# An antibody Fv on the helices of FliT

The binder, an antibody Fv, covers a largely helical surface of the flagellar protein FliT from Noviherbaspirillum pedocola. Leucine, isoleucine and methionine side chains form a hydrophobic patch there, with charged residues alongside.

Target: MTCDDVISLYENLSLLTRQMLEAARGRNWDRLRELEEACAAEIGRLHDDAPLPPLSGELRARKVRILQRILADDREIRTITEPWMEQLSLLLNSGSARTSSTCRRSG

Starting design: VH: QVQLVQSGAEVKKPGSSVKVSCKASGGTFDLIYPSWVRQAPGQGLEWMGGILTIIEMPNYAQKFQGRVTITADESSAYMELSSLRSEDTAVYYCATRLYLFGFTRINYWGQGTLVTVSS VL: DIQMTQSPSTLSASVGDRVTITCRASQNVYSYLAWYQQKPGKAPNLLIYKASSLSTGVPSRFSGSGSGTEFTLTISSLQPDDLATYYCQQIKDDETFGQGTKVEVK

Predicted starting complex, target first:
Amino acid sequence: MTCDDVISLYENLSLLTRQMLEAARGRNWDRLRELEEACAAEIGRLHDDAPLPPLSGELRARKVRILQRILADDREIRTITEPWMEQLSLLLNSGSARTSSTCRRSG
Amino acid sequence: QVQLVQSGAEVKKPGSSVKVSCKASGGTFDLIYPSWVRQAPGQGLEWMGGILTIIEMPNYAQKFQGRVTITADESSAYMELSSLRSEDTAVYYCATRLYLFGFTRINYWGQGTLVTVSS
Amino acid sequence: DIQMTQSPSTLSASVGDRVTITCRASQNVYSYLAWYQQKPGKAPNLLIYKASSLSTGVPSRFSGSGSGTEFTLTISSLQPDDLATYYCQQIKDDETFGQGTKVEVK
């Protein structure tokens, strides 16, 4: 894997995580699940083969910026997906479970 | 295939410190969450903490807060436990998981490092 | 701290039996739950991630279910190779493990 291949892998991950965020905002849970699998496959490539070439200078700085964007998108995806389960828990704890009209899809 | 290779067994006196290392051969810790789990003889698994390496953000179990320090670079992670007591005698594992989306799908464990604390 | 409680602590079963292990969380962990198998002298192996997804290479007789605070690991037909200790782990927060369930031969 070349230095350009490494950067491309991180850019693909960033694109996938942005698409995951869009899917979460649109409540497209099937699409979100598909994208999670694609992310897992890309991340697997970082760990399956020969040692990655070291990045330095501008390429390393670019990698760090890409990873920071991925982490920010992950955080927002969690912010969208977790509150639905908390709302359901509050309703069940109040003894009013019979009013629940929707279920979150597990992903 | 990534292997996690840990430093060798150690014998320590009470009150001292130990630092255990974990090296990823053939991979990187980017987006991977190296963490430390110990197991005392005949006991269960106990999570000690982990670190998100790219932003150097450690997270520690409440029980070990103040005694444990976890650090990492792109291919190595380190755990230092201070003020050792005899009940700290255990096998210490490093383990990785995917940080994103609460996944543990990518999961590798080191071979374990026996730390014995005795007078 | 999120507490994880497994039951039973020890389970005796025969080859071919259906085995069920439960894990309860002290607070909502959504589907951020994993199951591990550990044999003596070895590091744990991941069986189930995201509460119900089978890890690569794990036999289909293993399955996981549940969400929120209650989770189940099932072995549909126990094999000799399945004699081990099983742990649940939540990774929503401080990543705590259950105390383990030792599966023994009857």
């Amino acid at each position: 894997m070349t230095c350009d291949d490494v950067i491309s892998l991180y850019e693909n991950l960033s694109l996938l995580t942005r698409q995951m965020l869009e899917a979460a905002r649109g409540r497209n849970w099937d699409r979100l699940r598909e994208l999670e699998e694609a992310c897992a496959a890309e991340i697997g490539r970082l760990h399956d083969d020969a040692p990655l070439p070291p990045l330095s200078g501008e390429l390393r700085a670019r990698k760090v910026r890409i990873l920071q964007r991925i982490l920010a998108d992950d955080r927002e995806i969690r912010t969208i997906t977790e509150p639905w389960m908390e709302q359901l828990s509050l309703l069940l704890n109040s003894g009013s479970a019979r009013t629940s009209s929707t279920c979150r899809r597990s992903g | 295939q990534v292997q996690l290779v840990q430093s060798g067994a150690e014998v320590k006196k009470p009150g001292s410190s130990v630092k255990v290392s974990c090296k990823a051969s053939g991979g990187t810790f980017d987006l991977i969450y190296p963490s430390w789990v110990r197991q005392a003889p005949g006991q269960g698994l106990e999570w000690m903490g982990g670190i998100l390496t790219i932003i150097e953000m450690p997270n520690y179990a409440q029980k070990f807060q103040g005694r444990v320090t976890i650090t990492a670079d792109e291919s190595s992670a380190y755990m230092e436990l201070s003020s050792l007591r005899s009940e700290d005698t255990a096998v210490y594992y490093c383990a990785t998981r995917l940080y994103l989306f609460g996944f543990t799908r990518i999961n590798y464990w080191g071979q374990g490092t026996l730390v014995t604390v005795s007078s | 701290d999120i507490q994880m409680t497994q039951s039973p602590s020890t389970l005796s079963a025969s080859v071919g039996d259906r085995v069920t292990i439960t894990c309860r969380a002290s607070q909502n962990v959504y589907s951020y739950l994993a199951w591990y198998q550990q044999k003596p002298g070895k590091a744990p192996n991941l069986l189930i991630y995201k509460a119900s997804s089978l890890s690569t290479g794990v036999p289909s007789r293993f399955s996981g279910s549940g969400s929120g605070t209650e989770f189940t690991l099932t072995i549909s037909s126990l094999q000799p190779d399945d004699l081990a200790t099983y742990y649940c782990q939540q990774i929503k927060d401080d990543e705590t493990f259950g105390q383990g369930t030792k599966v023994e031969v009857k």

Residues are numbered sequentially along each chain, without an antibody numbering scheme. Nothing here is measured: the structures are predicted, and each effect reflects how a model scores the interface.

## Trial 1

Heavy-chain Y99F, in CDR-H3, scores level with the starting design. Phenylalanine rests on the target's Leu71 just as tyrosine does, so the hydroxyl appears dispensable. The starting design remains the best design so far.

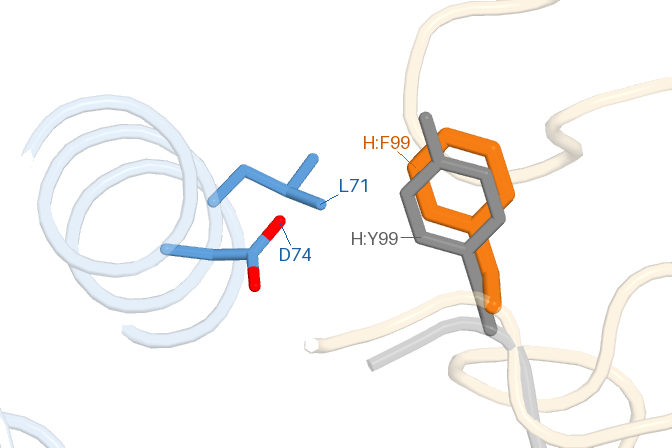
Heavy-chain Y99F near target Leu71 and Asp74, with the old side chain gray, the new one orange and target residues blue. These views use one predicted model apiece and draw its polar contacts as dashes; the description keeps to bonds found in a majority of the models.

## Trial 2

Heavy-chain T28S+I54V has a neutral predicted effect and is not kept. In CDR-H1, serine preserves threonine's backbone hydrogen bond to target His47 but loses contact with target Leu52. In CDR-H2, valine still lies against target Leu67 and also reaches Leu71. The small losses and gains may cancel.

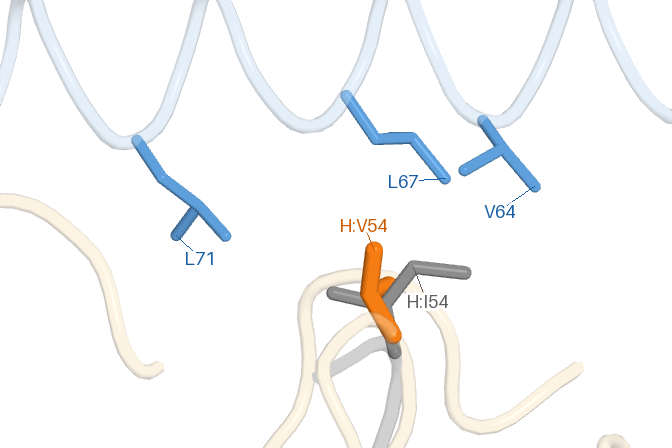
Heavy-chain I54V with target Val64, Leu67 and Leu71.

## Trial 3

Light-chain Y30N, in CDR-L1, scores below the best design so far. Tyrosine lies across the target's Glu82, Met85 and Glu86 and hydrogen-bonds to Glu86, whereas asparagine only grazes Glu82. The short amide probably cannot cover a stretch of helix as the ring does.

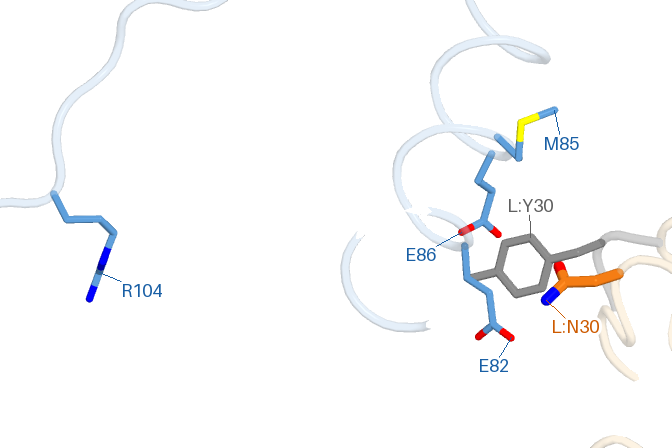
Light-chain Y30N with target Glu82, Met85 and Glu86.

## Trial 4

For heavy-chain Y99P plus light-chain Y32K, the predicted effect is strongly negative. The model cannot place this variant with confidence. The original tyrosines meet target Leu71 and Glu82, respectively, the latter with a hydrogen bond. Proline could distort CDR-H3, and lysine gives up a flat packing surface in CDR-L1, but either or both may be responsible.

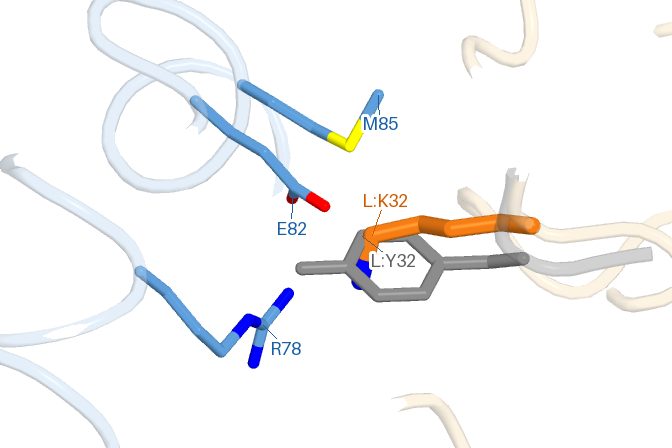
Light-chain Y32K with target Arg78, Glu82 and Met85.

## Trial 5

Heavy-chain G26H+T28K, both in CDR-H1, scores about the same as the best design so far and is set aside. Histidine, like glycine, merely skims the target around His47 and Asp49. Lysine loses threonine's backbone hydrogen bond to His47 and its contact with target Leu52, while heavy-chain Tyr99 gains a backbone hydrogen bond to target Arg78. This edge of the interface seems tolerant.

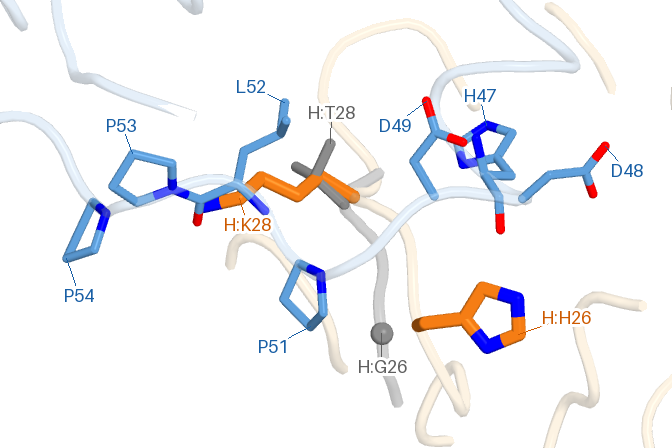
Heavy-chain G26H+T28K with target His47, Asp48, Asp49 and Leu52.

## Trial 6

Heavy-chain F101L with light-chain Y30N has a negative predicted effect. In CDR-H3, leucine retains the contact with target Met20 and the backbone hydrogen bond to Asp74, but trades packing on Cys39 and Asp74 for Glu36. The light-chain asparagine touches target Met85 and bonds to the Glu86 backbone, covering less than tyrosine. Since Y30N alone already scores lower, the part played by F101L is unclear.

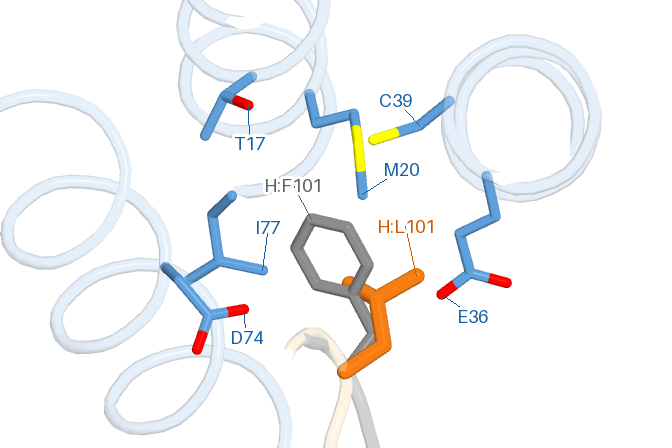
Heavy-chain F101L with target Met20, Glu36, Cys39 and Asp74.

## Trial 7

With heavy-chain Y99D, the predicted effect is neutral, and the starting design stays. Aspartate gives up the contact with target Leu71 and only brushes Asp74. The binder shifts, bringing light-chain Tyr32 against target Arg78. The ring at heavy-chain 99 thus seems unnecessary, perhaps because the shift compensates.

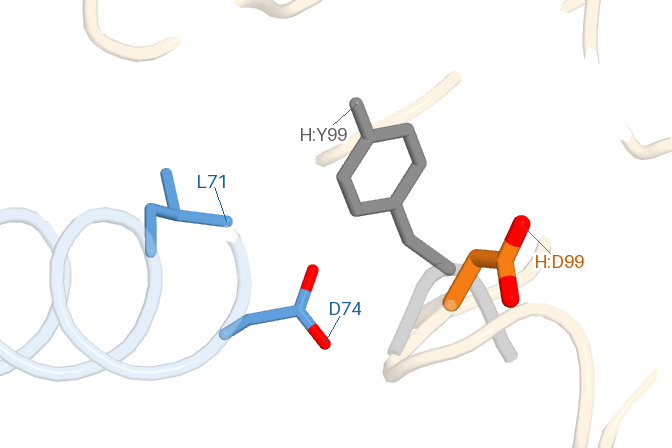
Heavy-chain Y99D with target Leu71 and Asp74.

## Trial 8

Heavy-chain D30K+R105M scores far below the best design so far, and no reliable binding arrangement emerges. Originally, Asp30 in CDR-H1 hydrogen-bonds to target Tyr10 and forms a salt bridge with Lys63, while Arg105 in CDR-H3 pairs with target Glu37. The mutations remove both charge pairs and could set lysine against lysine. That is a plausible explanation, though neither is tested alone.

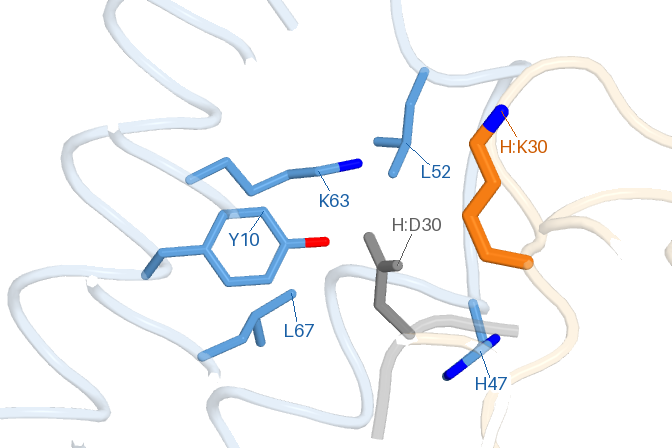
Heavy-chain D30K, laid onto the earlier design's pose, with target Tyr10, Lys63 and Leu67.

## Trial 9

Heavy-chain M57K+T104D scores above the starting design and becomes the best design so far. Neither position, in CDR-H2 and CDR-H3 respectively, makes lasting contact with the target before or after, so the contacts do not explain the gain. The new charges might influence loop conformation, but neither mutation can be credited individually.

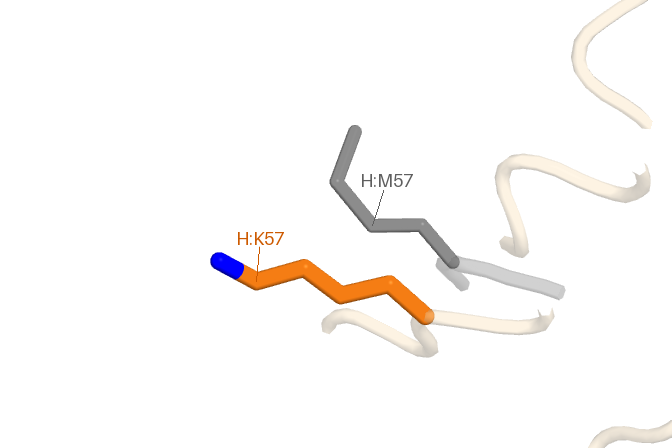
Heavy-chain M57K, with no target residue close enough to be drawn.

## Trial 10

The predicted effect of heavy-chain I32Y, in CDR-H1, is positive, and it is carried forward with M57K+T104D. Isoleucine simply leans on target His47, whereas tyrosine hydrogen-bonds to it. Heavy-chain Leu31 also settles against target Ile70 and Leu71, and heavy-chain Leu100 gains a backbone hydrogen bond to target Arg78, although heavy-chain Val2 leaves His47. A polar partner for the imidazole may help seat both loops.

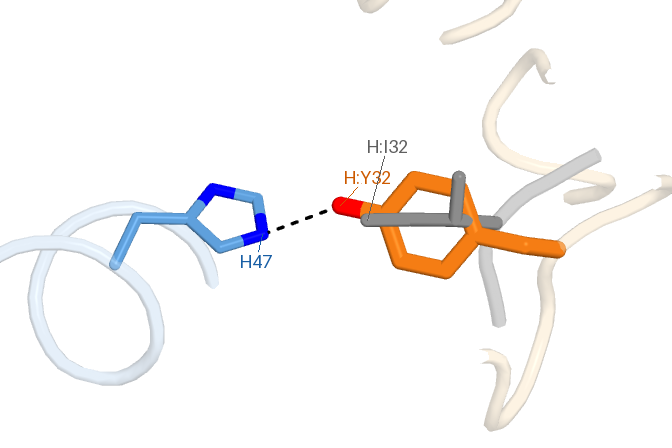
Heavy-chain I32Y with target His47.

## Trial 11

Heavy-chain F103W with light-chain Y32M falls far below the best design so far. In CDR-H3, phenylalanine spans target Glu36, Cys39, Ala40 and Ile43, but tryptophan keeps only the last two. The light-chain methionine still touches target Glu82, yet loses tyrosine's hydrogen bond to it and the contact with Met85. An oversized ring and a missing hydroxyl could both contribute.

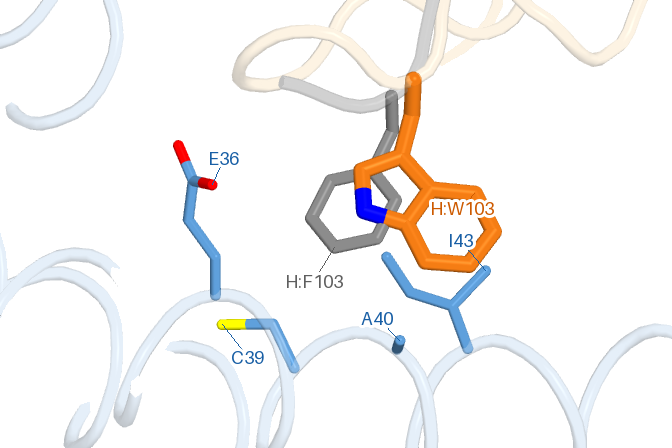
Heavy-chain F103W with target Glu36, Cys39, Ala40 and Ile43.

## Trial 12

Heavy-chain D30Y+Y99N has a strongly negative predicted effect. Tyr30 lies against target Lys63 and Leu67 and hydrogen-bonds to Arg60, but aspartate's salt bridge to Lys63 and hydrogen bond to Tyr10 are gone. Heavy-chain Leu31 also comes away from target Ile70 and Leu71. Position 99 makes only glancing contact before and after, and tolerates phenylalanine and aspartate in earlier trials, so D30Y is the likelier cause.

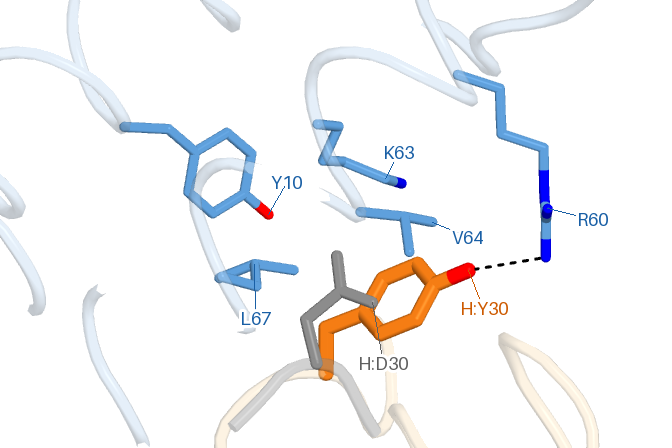
Heavy-chain D30Y with target Tyr10, Arg60, Lys63 and Leu67.

## Trial 13

Heavy-chain I54V, this time alone, scores on a par with the best design so far, which keeps its isoleucine. Valine, one carbon smaller, loses target Val64 but still covers Leu67 and Leu71. Either branched side chain appears to suit this hydrophobic patch.

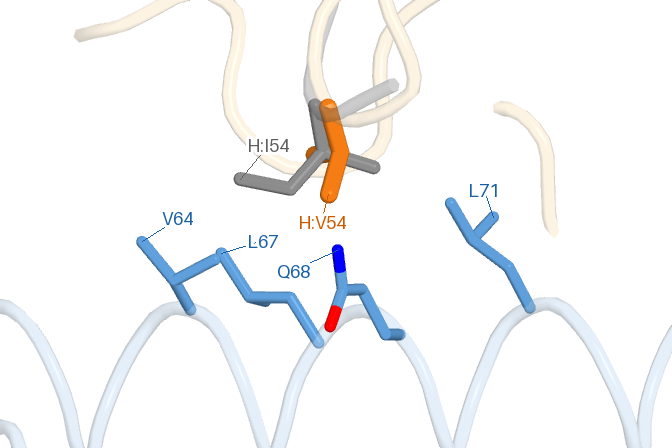
Heavy-chain I54V with target Val64, Leu67 and Leu71.

## Trial 14

For heavy-chain L100H, in CDR-H3, the predicted effect is negative. Leucine sits against target Asp74 and makes a backbone hydrogen bond to Arg78. Histidine instead hydrogen-bonds to target Thr17 and contacts Met20 and Cys39, while heavy-chain Leu31 loses target Ile70. The new contacts apparently do not make up for the way leucine seats the loop.

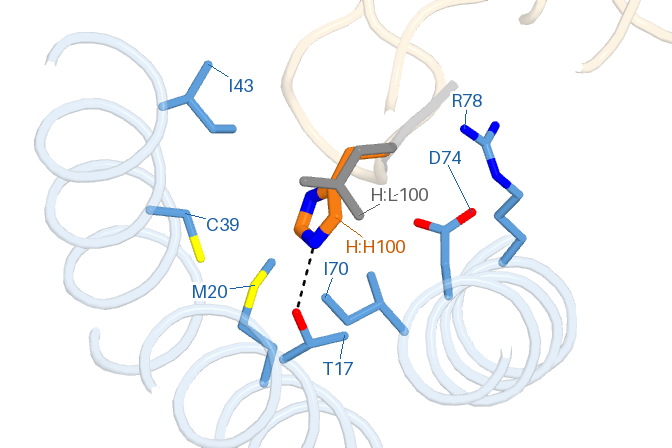
Heavy-chain L100H with target Thr17, Met20, Cys39, Asp74 and Arg78.

## Trial 15

Heavy-chain F101L+F103Y scores below the best design so far. Phe101 reaches target Met20, Leu32, Ile77 and Thr81; leucine keeps only Ile77, along with the backbone hydrogen bond to Asp74. Tyr103 preserves phenylalanine's contacts, but heavy-chain Leu31 and Leu100 both lose interactions. Underfilling the hydrophobic site around Met20 is a reasonable suspicion, though the added hydroxyl may also matter.

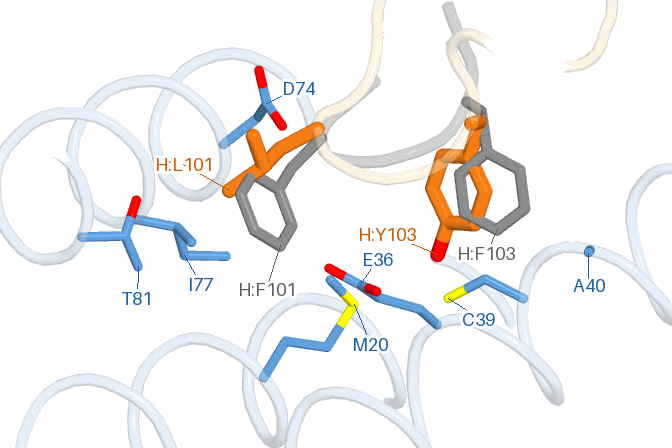
Heavy-chain F101L+F103Y with target Met20, Glu36, Cys39, Ile77 and Thr81.

## Trial 16

Heavy-chain L100G has a negative predicted effect. Glycine is left only loosely near target Asp74 and Arg78, without leucine's packing or backbone hydrogen bond. The binder shifts, and heavy-chain Leu31 loses target Ile70 and Leu71. Removing the side chain probably leaves a gap and loosens the loop.

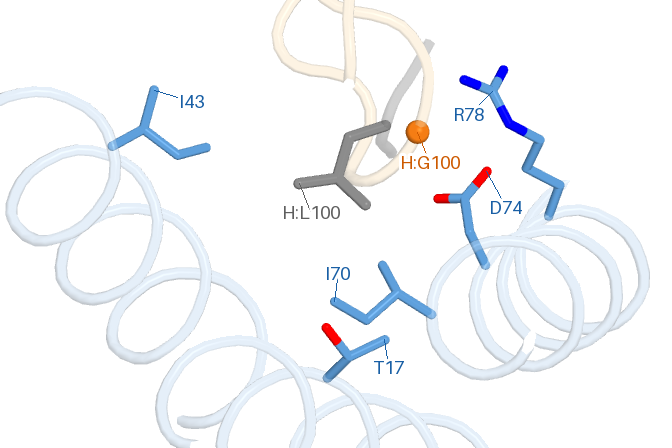
Heavy-chain L100G with target Ile70, Asp74 and Arg78.

## Trial 17

Heavy-chain L100I+F103Y comes in below the best design so far. Isoleucine meets target Ile43 and Ile70 instead of Asp74 and Arg78, the binder shifts, and Tyr103 retains only target Glu36. Branching close to the backbone may reposition CDR-H3, suggesting that shape matters as well as hydrophobicity, but the two mutations cannot be separated.

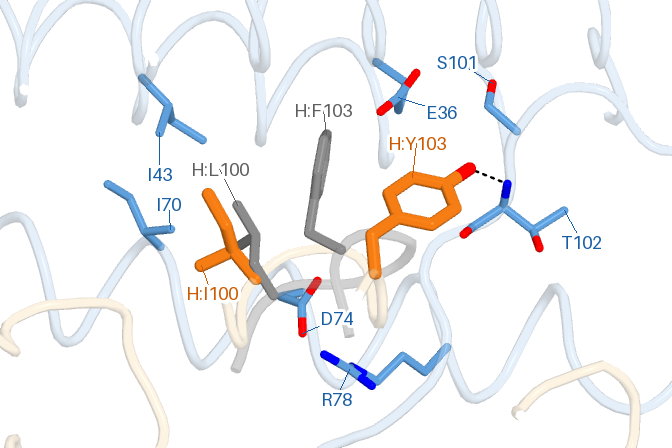
Heavy-chain L100I+F103Y with target Glu36, Ile43, Ile70, Asp74 and Arg78.

## The final design

The best design overall carries heavy-chain I32Y+M57K+T104D. It scores far above the starting design, and its predicted interface is moderately confident.

Final design: VH: QVQLVQSGAEVKKPGSSVKVSCKASGGTFDLYYPSWVRQAPGQGLEWMGGILTIIEKPNYAQKFQGRVTITADESSAYMELSSLRSEDTAVYYCATRLYLFGFDRINYWGQGTLVTVSS VL: DIQMTQSPSTLSASVGDRVTITCRASQNVYSYLAWYQQKPGKAPNLLIYKASSLSTGVPSRFSGSGSGTEFTLTISSLQPDDLATYYCQQIKDDETFGQGTKVEVK

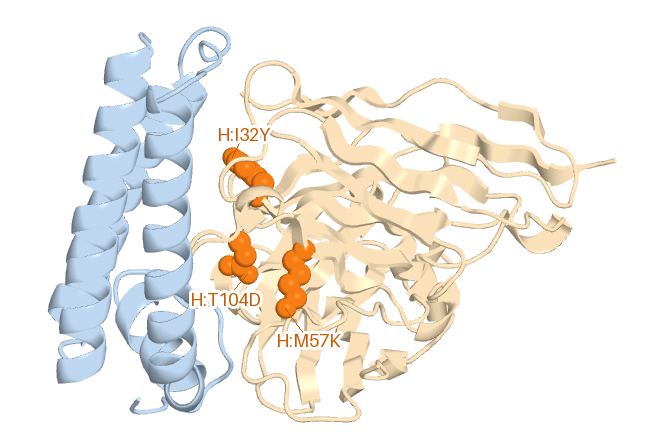
The final complex, with the target pale blue, the binder pale orange and side chains that differ from the start as orange spheres.

## What this target wants from a binder

The predictions favor a hydrophobic center with well-placed polar partners around it. Heavy-chain Leu31, Leu52 and Ile54 cover the target patch formed by Leu67, Ile70 and Leu71, and valine serves equally at 54. In CDR-H3, they favor leucine at 100, against target Asp74, and phenylalanines at 101 and 103, near target Met20 and Ile43 respectively. The phenylalanine preferences rest on paired mutations.

Around this center, the predictions favor tyrosine at heavy-chain 32 to hydrogen-bond with target His47, and tyrosine at light-chain 30 on the helix bearing target Glu82. Paired mutations also point to keeping heavy-chain Asp30 for target Tyr10 and Lys63, light-chain Tyr32 for Glu82 and, more tentatively, heavy-chain Arg105 near Glu36. Heavy-chain Lys57 and Asp104 help as a pair without steady contact.

Heavy-chain 26, 28 and 99 look more forgiving, although proline and asparagine at 99 appear only in low-scoring pairs. The changes to avoid are histidine or glycine at heavy-chain 100, asparagine at light-chain 30 and, probably, any that remove the negative charge facing target Lys63 or resize the CDR-H3 phenylalanines.